Antibody mutations against the PAN domain of At1g11280

The binder covers a patch of strands and loops where tyrosines and isoleucines lie beside exposed backbone groups. This surface belongs to the PAN domain of the G-type lectin S-receptor-like serine/threonine-protein kinase At1g11280 from Arabidopsis thaliana. Every complex here is a computed model, and every binding outcome is predicted from it, not measured.

Target sequence: CQANLSTKTQGKGVDVFYRLANVKPPDLYEYASFVDADQCHQGCLSNCSCSAFAYITGIGCLLWNHELIDTIRYSVGGEFLSIRL

Starting antibody Fv: VH: QVQLVQSGAEVKKPGASVKVSCKAFGYTFTNGFAHWVRQAPGQGLEWVGWIDLGNGETNYAQKFQGRVTMTRDTSISTAYMELSRLRSDDTAVYYCARPGQKAPGFAIWGQGTMVTVSS VL: DIQMTQSPSSVSASVGDRVTIACRASESVFIGVNWYQQRPGKAPQLLIYATSNLVSGVPSRFSGSGSGTDFTLTINSLQPEDFATYYCQQLSSQQTTFGGGTKLEIK

HC and LC denote the binder's heavy and light chains, each numbered sequentially. At the start, HC Phe33 and HC Trp50 rest against target Thr57 and Gly58, two HC prolines meet target Tyr31, and LC Ile31 and LC Leu91 contact target Ile59. Each round mutates the reference, meaning the best design so far, and is compared with it.

Round 1. HC His35 to Asn, HC Pro99 to Ile, HC Ala103 to Val and LC Ile31 to Val together probably reduce predicted binding. HC Asn35 loses the histidine's hydrogen bond to the backbone of target Gly58. LC Val31 holds target Tyr29 but no longer reaches Ile56 or Ile59, although HC Ile99 picks up the latter. The shorter side chains may leave this part of the target less well covered. The starting design remains the reference.

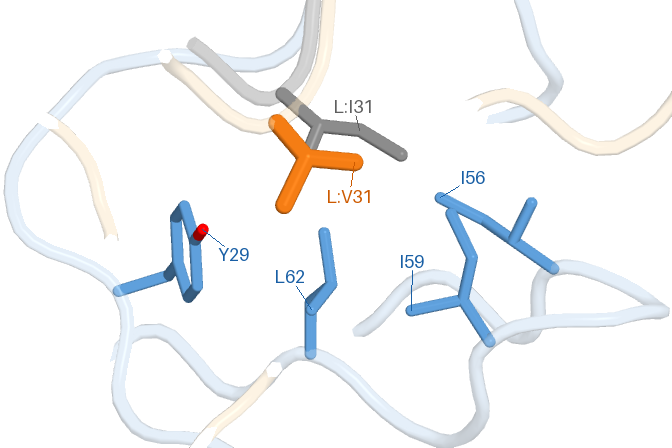
LC Ile31 to Val, with the old side chain gray, the new one orange, and target Tyr29, Ile56, Ile59 and Leu62 blue. Only one of the repeated predictions is pictured each time, with dashes for its possible hydrogen bonds; some don't hold up in repeat predictions, and the text doesn't count them.

Round 2. HC Lys102 to Thr and HC Ala103 to Val are favored by the calculation. Both sit in CDR-H3 and only graze target Tyr31, before and after, so their contacts do not explain the gain. Removing a charge or stiffening the loop with beta-branched residues might contribute. Both mutations enter the reference.

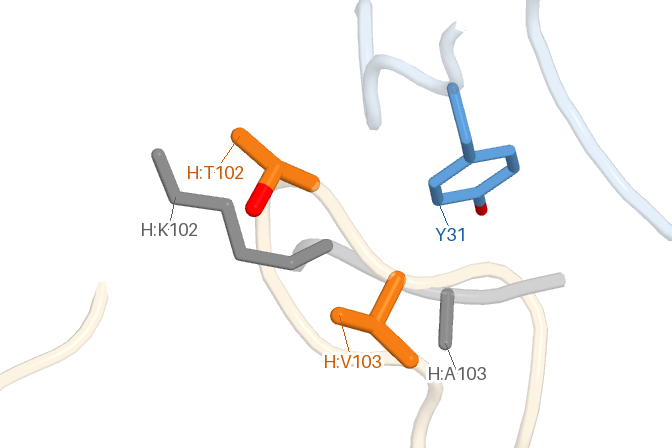
HC Lys102 to Thr and HC Ala103 to Val beside target Tyr31.

Round 3. HC Trp50 to Asn with LC Ser93 to Met is predicted to weaken binding. The broad tryptophan ring in CDR-H2 lies against target Thr57 and Gly58, whereas asparagine scarcely reaches the glycine. LC Met93 adds packing against target Glu79 and Phe80 and a backbone hydrogen bond to the glutamate. Loss of the ring plausibly outweighs these additions, and neither mutation is kept.

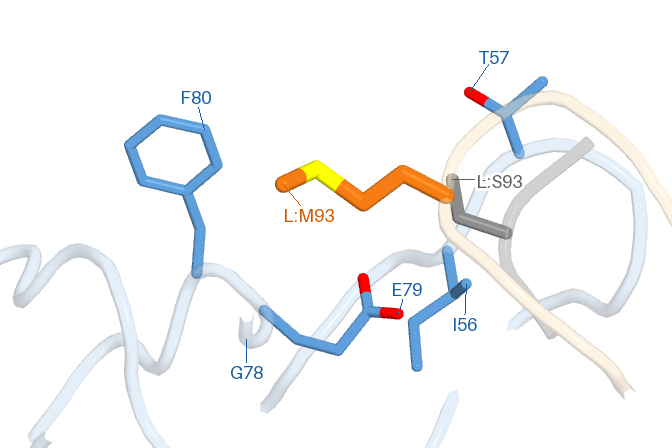
LC Ser93 to Met near target Ile56, Thr57, Glu79 and Phe80.

Round 4. With HC Asn31 to Ser, HC Gly32 to Val, LC Phe30 to Leu and LC Ser93 to Pro, predicted binding is improved. HC Val32 supplies a side chain that meets target Ser33 and Phe34, while HC Ser31 stays peripheral. LC Leu30 keeps target Pro25 and trades Lys24 and Gly78 for Ile56 and Glu79. LC Pro93 also settles against target Ile56. Better nonpolar coverage is a reasonable explanation, though no single mutation can take the credit. All four are carried forward.

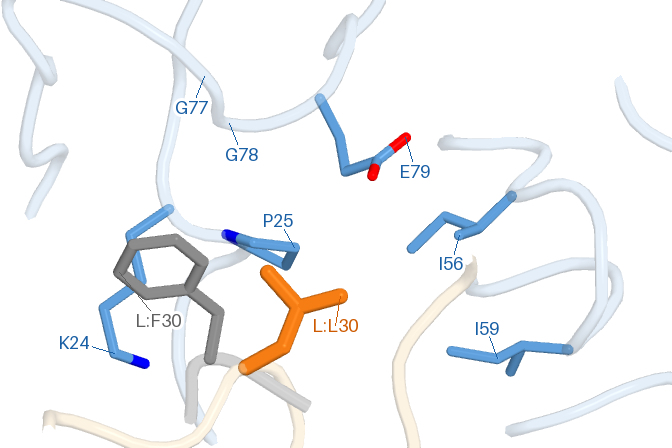
LC Phe30 to Leu among target Lys24, Pro25, Ile56, Gly78 and Glu79.

Round 5. HC Gly100 to Asn, HC Gln101 to Leu, HC Pro104 to Met and LC Pro93 to Gln are strongly disfavored by the calculation. In the reference, HC Gln101 bonds backbone to backbone with target Ser33, HC Pro104 contacts target Tyr31, and LC Pro93 contacts target Ile56. The variant cannot be placed reliably, so its contacts are unknown. Replacing a glycine and two prolines may alter the loop shapes. The reference stands.

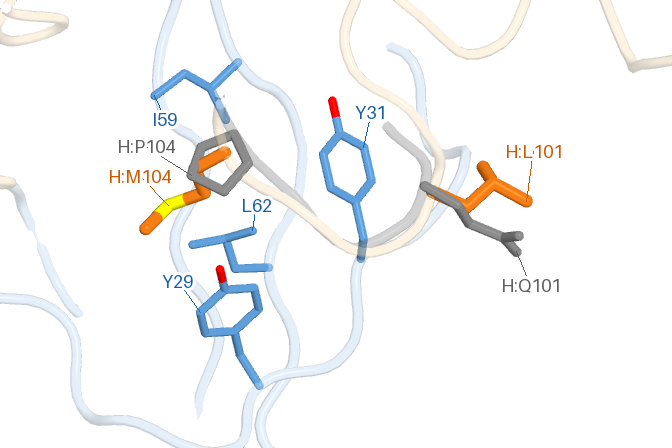
HC Pro104 to Met and HC Gln101 to Leu, with the old binder overlaid on the new pose, near target Tyr29, Tyr31 and Ile59.

Round 6. HC Trp50 to His, HC Gly100 to Tyr, HC Thr102 to Phe and HC Val103 to Tyr reduce predicted binding. The smaller ring of HC His50 retains target Gly58 but gives up Thr57. HC Phe102 reaches target Phe34 and CDR-H1 gains hydrogen bonds to target Ser33, yet both new tyrosines make only glancing contact. Losing the tryptophan is again a possible cause, and the set is dropped.

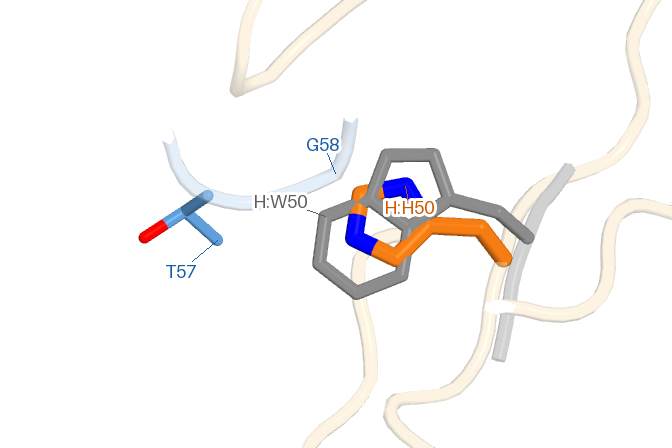
HC Trp50 to His beside target Thr57 and Gly58.

Round 7. LC Ala50 to Val and LC Pro93 to Gly are predicted to weaken binding greatly. The alanine in CDR-L2 sits against target Tyr29, and the proline in CDR-L3 against target Ile56. No dependable arrangement emerges for the mutated complex. Valine might crowd the tyrosine, or glycine might loosen its loop and remove packing, but this round cannot separate the two. Neither is retained.

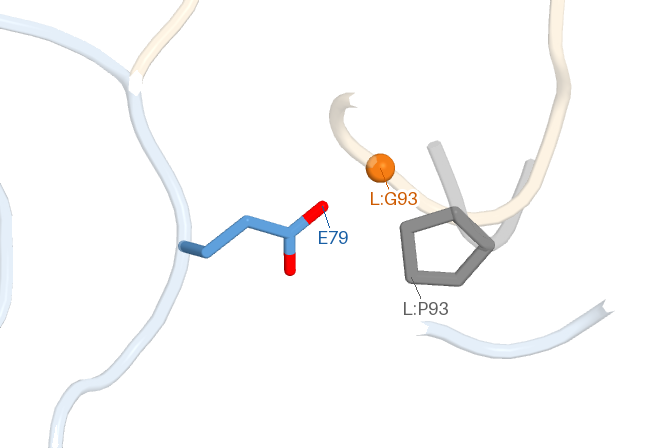
LC Pro93 to Gly near target Glu79, with the old binder laid onto the new pose.

Round 8. After HC Phe33 to Glu and HC Thr102 to Ala, predicted binding is sharply reduced. The phenylalanine covers target Thr57, Gly58 and Ile59, while the threonine hardly meets the target. The new binding geometry is uncertain. Putting a carboxylate where a ring covers nonpolar surface seems the likelier problem, because burying a charge is costly. The reference is unchanged.

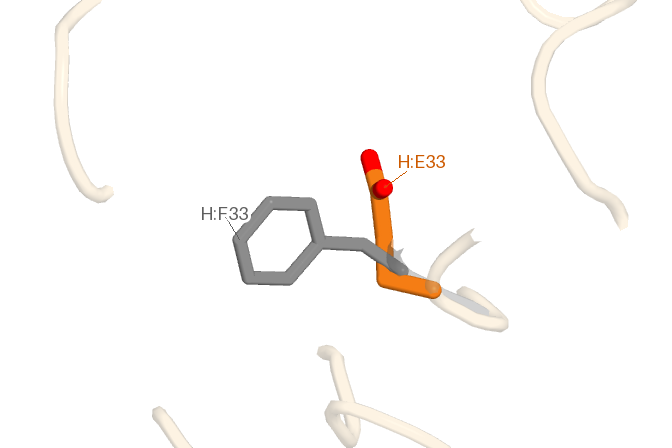
HC Phe33 to Glu, with the old binder overlaid on the new pose and no target residue drawn.

Round 9. HC Phe33 to Tyr, HC Glu57 to Asp, HC Pro104 to Ile and LC Ile31 to Val leave predicted binding about the same. HC Tyr33 preserves the ring's packing and adds hydrogen bonds to target Tyr55 and the Gly58 backbone. HC Ile104 extends from target Tyr31 to Tyr29 and Ile59. Meanwhile, LC Val31 loses target Pro25, and HC Asp57 gives up a faint contact with target Thr57. Gains and losses may cancel, and the set is not adopted.

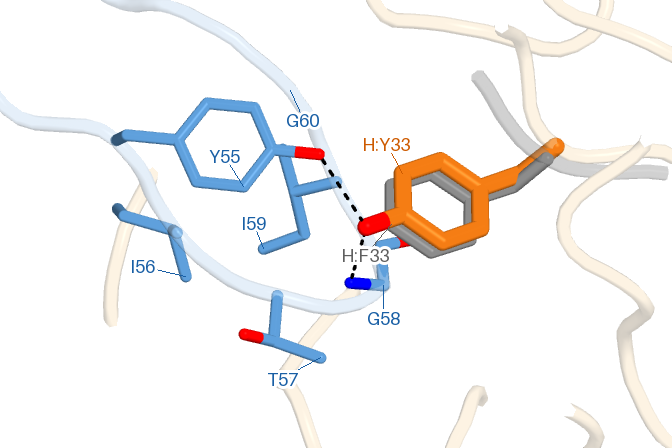
HC Phe33 to Tyr along target Tyr55 through Gly60.

Round 10. HC Phe33 to Tyr paired with HC Asp52 to Asn is slightly favored by the calculation. The tyrosine again bonds to target Tyr55 and the Gly58 backbone. Where the aspartate has no lasting contact, HC Asn52 lies against target Val35 and hydrogen bonds to its backbone. An amide can donate a hydrogen bond where a carboxylate cannot, which may suit this spot. Neither mutation is tested alone, and both join the reference.

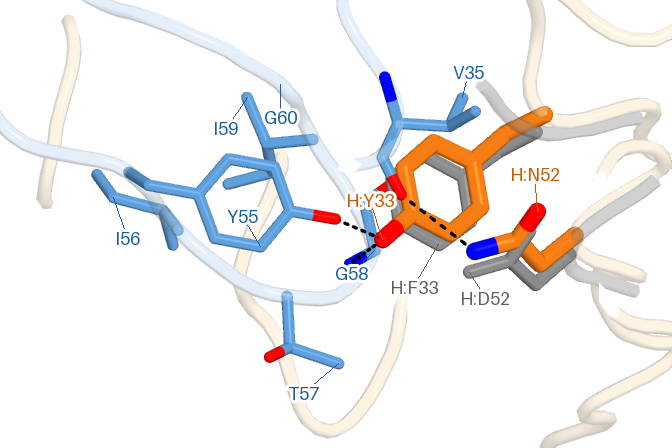
HC Phe33 to Tyr and HC Asp52 to Asn with target Val35, Tyr55, Gly58 and Ile59.

Round 11. LC Leu30 to Ile and LC Leu91 to Phe are predicted to weaken binding. LC Ile30 keeps target Pro25 but loses Ile56 and Glu79, although other LC residues pick these up. LC Phe91 contacts target Ile59 just as leucine does, so its bulk finds no new partner. Side-chain shape appears to matter here beyond hydrophobicity alone. Both leucines stay.

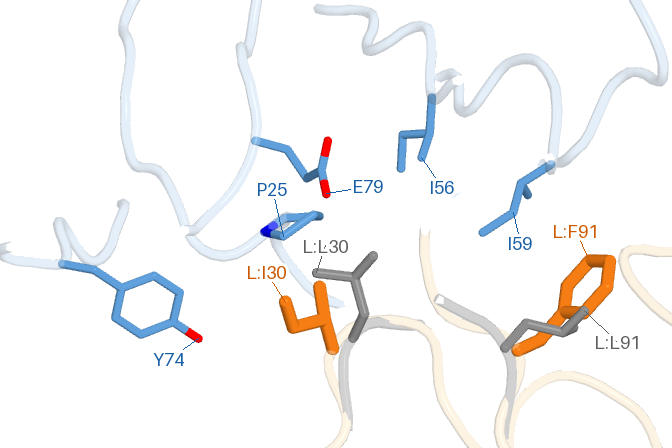
LC Leu30 to Ile and LC Leu91 to Phe near target Pro25, Ile56, Ile59 and Glu79.

Round 12. With HC Gln101 to Glu and LC Thr96 to Ser, predicted binding is essentially unchanged. HC Glu101 keeps the hydrogen bond to target Ser33, which uses only backbone atoms and so presumably tolerates the new charge. LC position 96 has no persistent target contact with either side chain. The reference is retained.

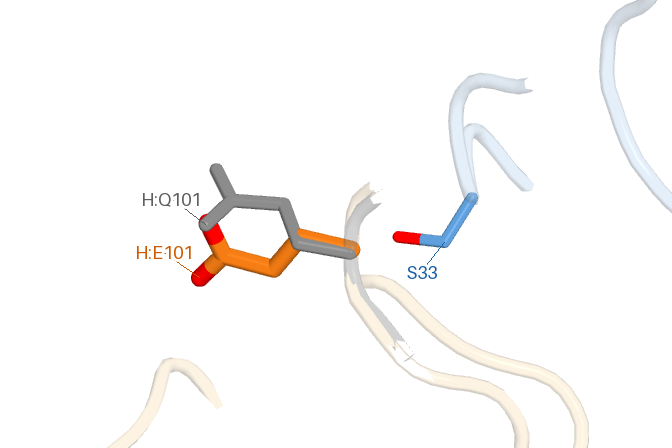
HC Gln101 to Glu beside target Ser33.

Round 13. HC Gln101 to Val and LC Ser92 to Met are neither favored nor disfavored by the calculation. The backbone bond to target Ser33 survives with valine too, supporting the idea that this side chain matters little. LC Met92, despite its length, only brushes target Ile59, as the serine does. Neither mutation is carried forward.

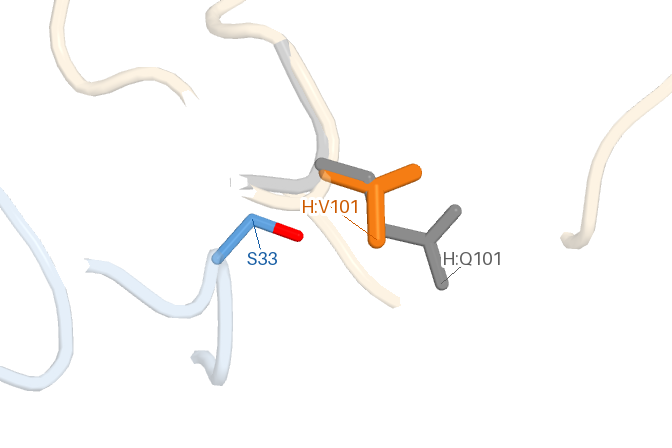
HC Gln101 to Val beside target Ser33.

Round 14. HC Trp50 to Ser, HC Gln101 to Ser, HC Val103 to Met and LC Leu30 to Phe lower predicted binding. HC Ser50 loses the packing against target Thr57 and Gly58, while both CDR-H3 mutations leave their contacts as they are. LC Phe30 reaches target Ile59, but LC Leu91 loses it. All three rounds that replace the tryptophan are disfavored, which suggests its ring matters, though each includes other mutations. The reference holds.

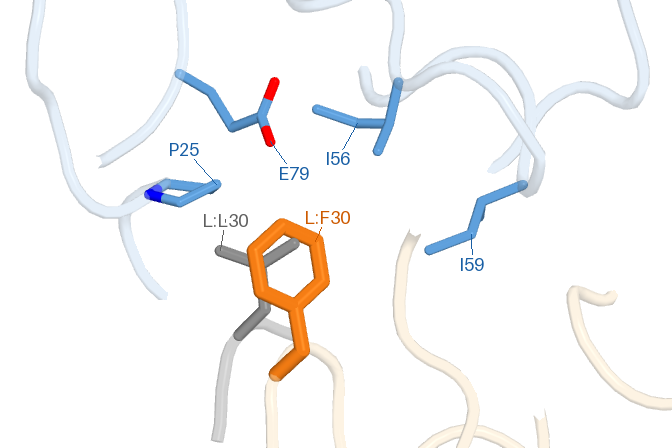
LC Leu30 to Phe among target Pro25, Ile56, Ile59 and Glu79.

Round 15. HC Val32 to Met, HC Tyr33 to Val, HC Asn52 to Trp and LC Leu30 to Glu bring a large fall in predicted binding. The modeled complex is too uncertain to assign contacts. Valine lacks the ring and hydroxyl that HC Tyr33 uses, tryptophan may be too bulky beside target Val35, and glutamate could repel target Glu79. Any of these could contribute, and all four mutations are discarded.

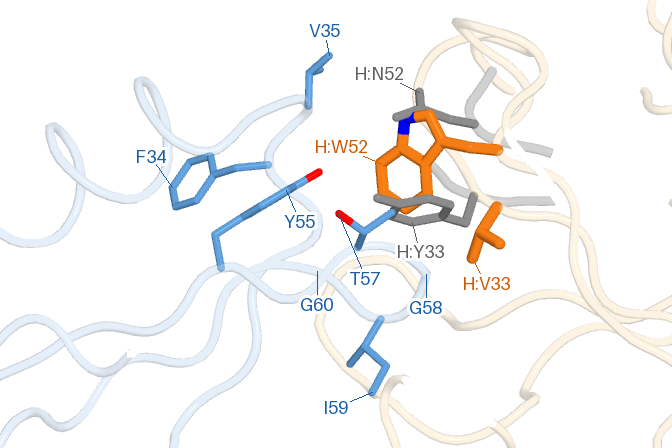
HC Tyr33 to Val and HC Asn52 to Trp, with the old binder superimposed on the new pose, near target Val35, Tyr55 and Gly58.

Round 16. HC Val32 to His and LC Ile31 to Val make no clear difference to predicted binding. HC His32 forms a hydrogen bond to target Ser33, which the valine only skims in this reference. That bond may merely replace one to water. LC Val31 preserves the backbone bond to target Tyr29 and the packing against target Tyr29 and Ile59. The reference stays as it is.

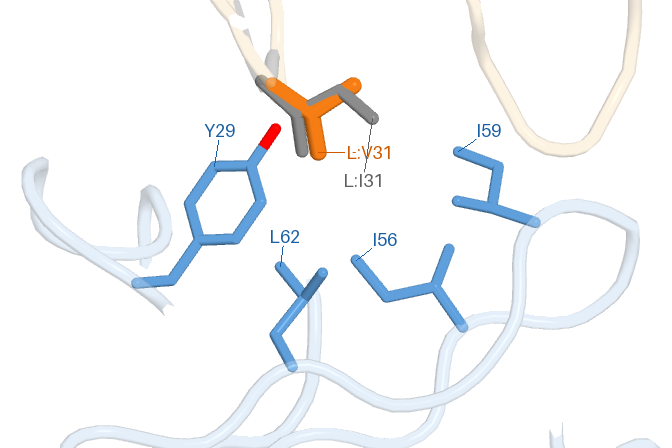
LC Ile31 to Val near target Tyr29, Ile56, Ile59 and Leu62.

The best design overall comes from round 10 and includes the mutations of rounds 2 and 4. Its predicted binding is greatly improved over the start, and its interface is modeled with moderate confidence.

Final design: VH: QVQLVQSGAEVKKPGASVKVSCKAFGYTFTSVYAHWVRQAPGQGLEWVGWINLGNGETNYAQKFQGRVTMTRDTSISTAYMELSRLRSDDTAVYYCARPGQTVPGFAIWGQGTMVTVSS VL: DIQMTQSPSSVSASVGDRVTIACRASESVLIGVNWYQQRPGKAPQLLIYATSNLVSGVPSRFSGSGSGTDFTLTINSLQPEDFATYYCQQLSPQQTTFGGGTKLEIK

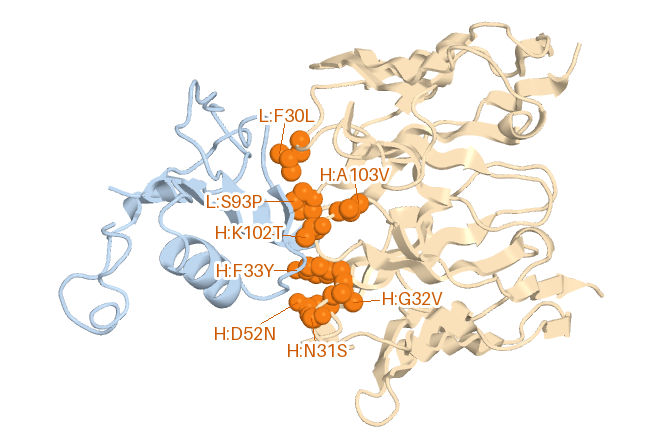
The whole final complex, with the target pale blue, the binder pale orange, and side chains that differ from the start as orange spheres.

The predictions favor a binder that surrounds target Tyr55 through Ile59. On the HC side, this means tryptophan at position 50 and an aromatic ring at 33, with a slight preference for HC Tyr33 together with HC Asn52, which bonds to the backbone of target Val35. On the LC side, Leu30, Leu91 and Pro93 provide nonpolar cover for target Pro25, Ile56 and Ile59, while a branched aliphatic residue at LC position 31 meets target Tyr29. HC Pro99 and HC Pro104 cover target Tyr31, and HC Thr102 with HC Val103 is favored despite little contact. HC position 101 bonds through its backbone and accepts glutamine, glutamate or valine.

Since the mutations always come in groups, the cautions are inferences. The calculations argue against shrinking HC Trp50, placing acidic residues at HC position 33 or LC position 30, and replacing LC Pro93 alongside other loop changes.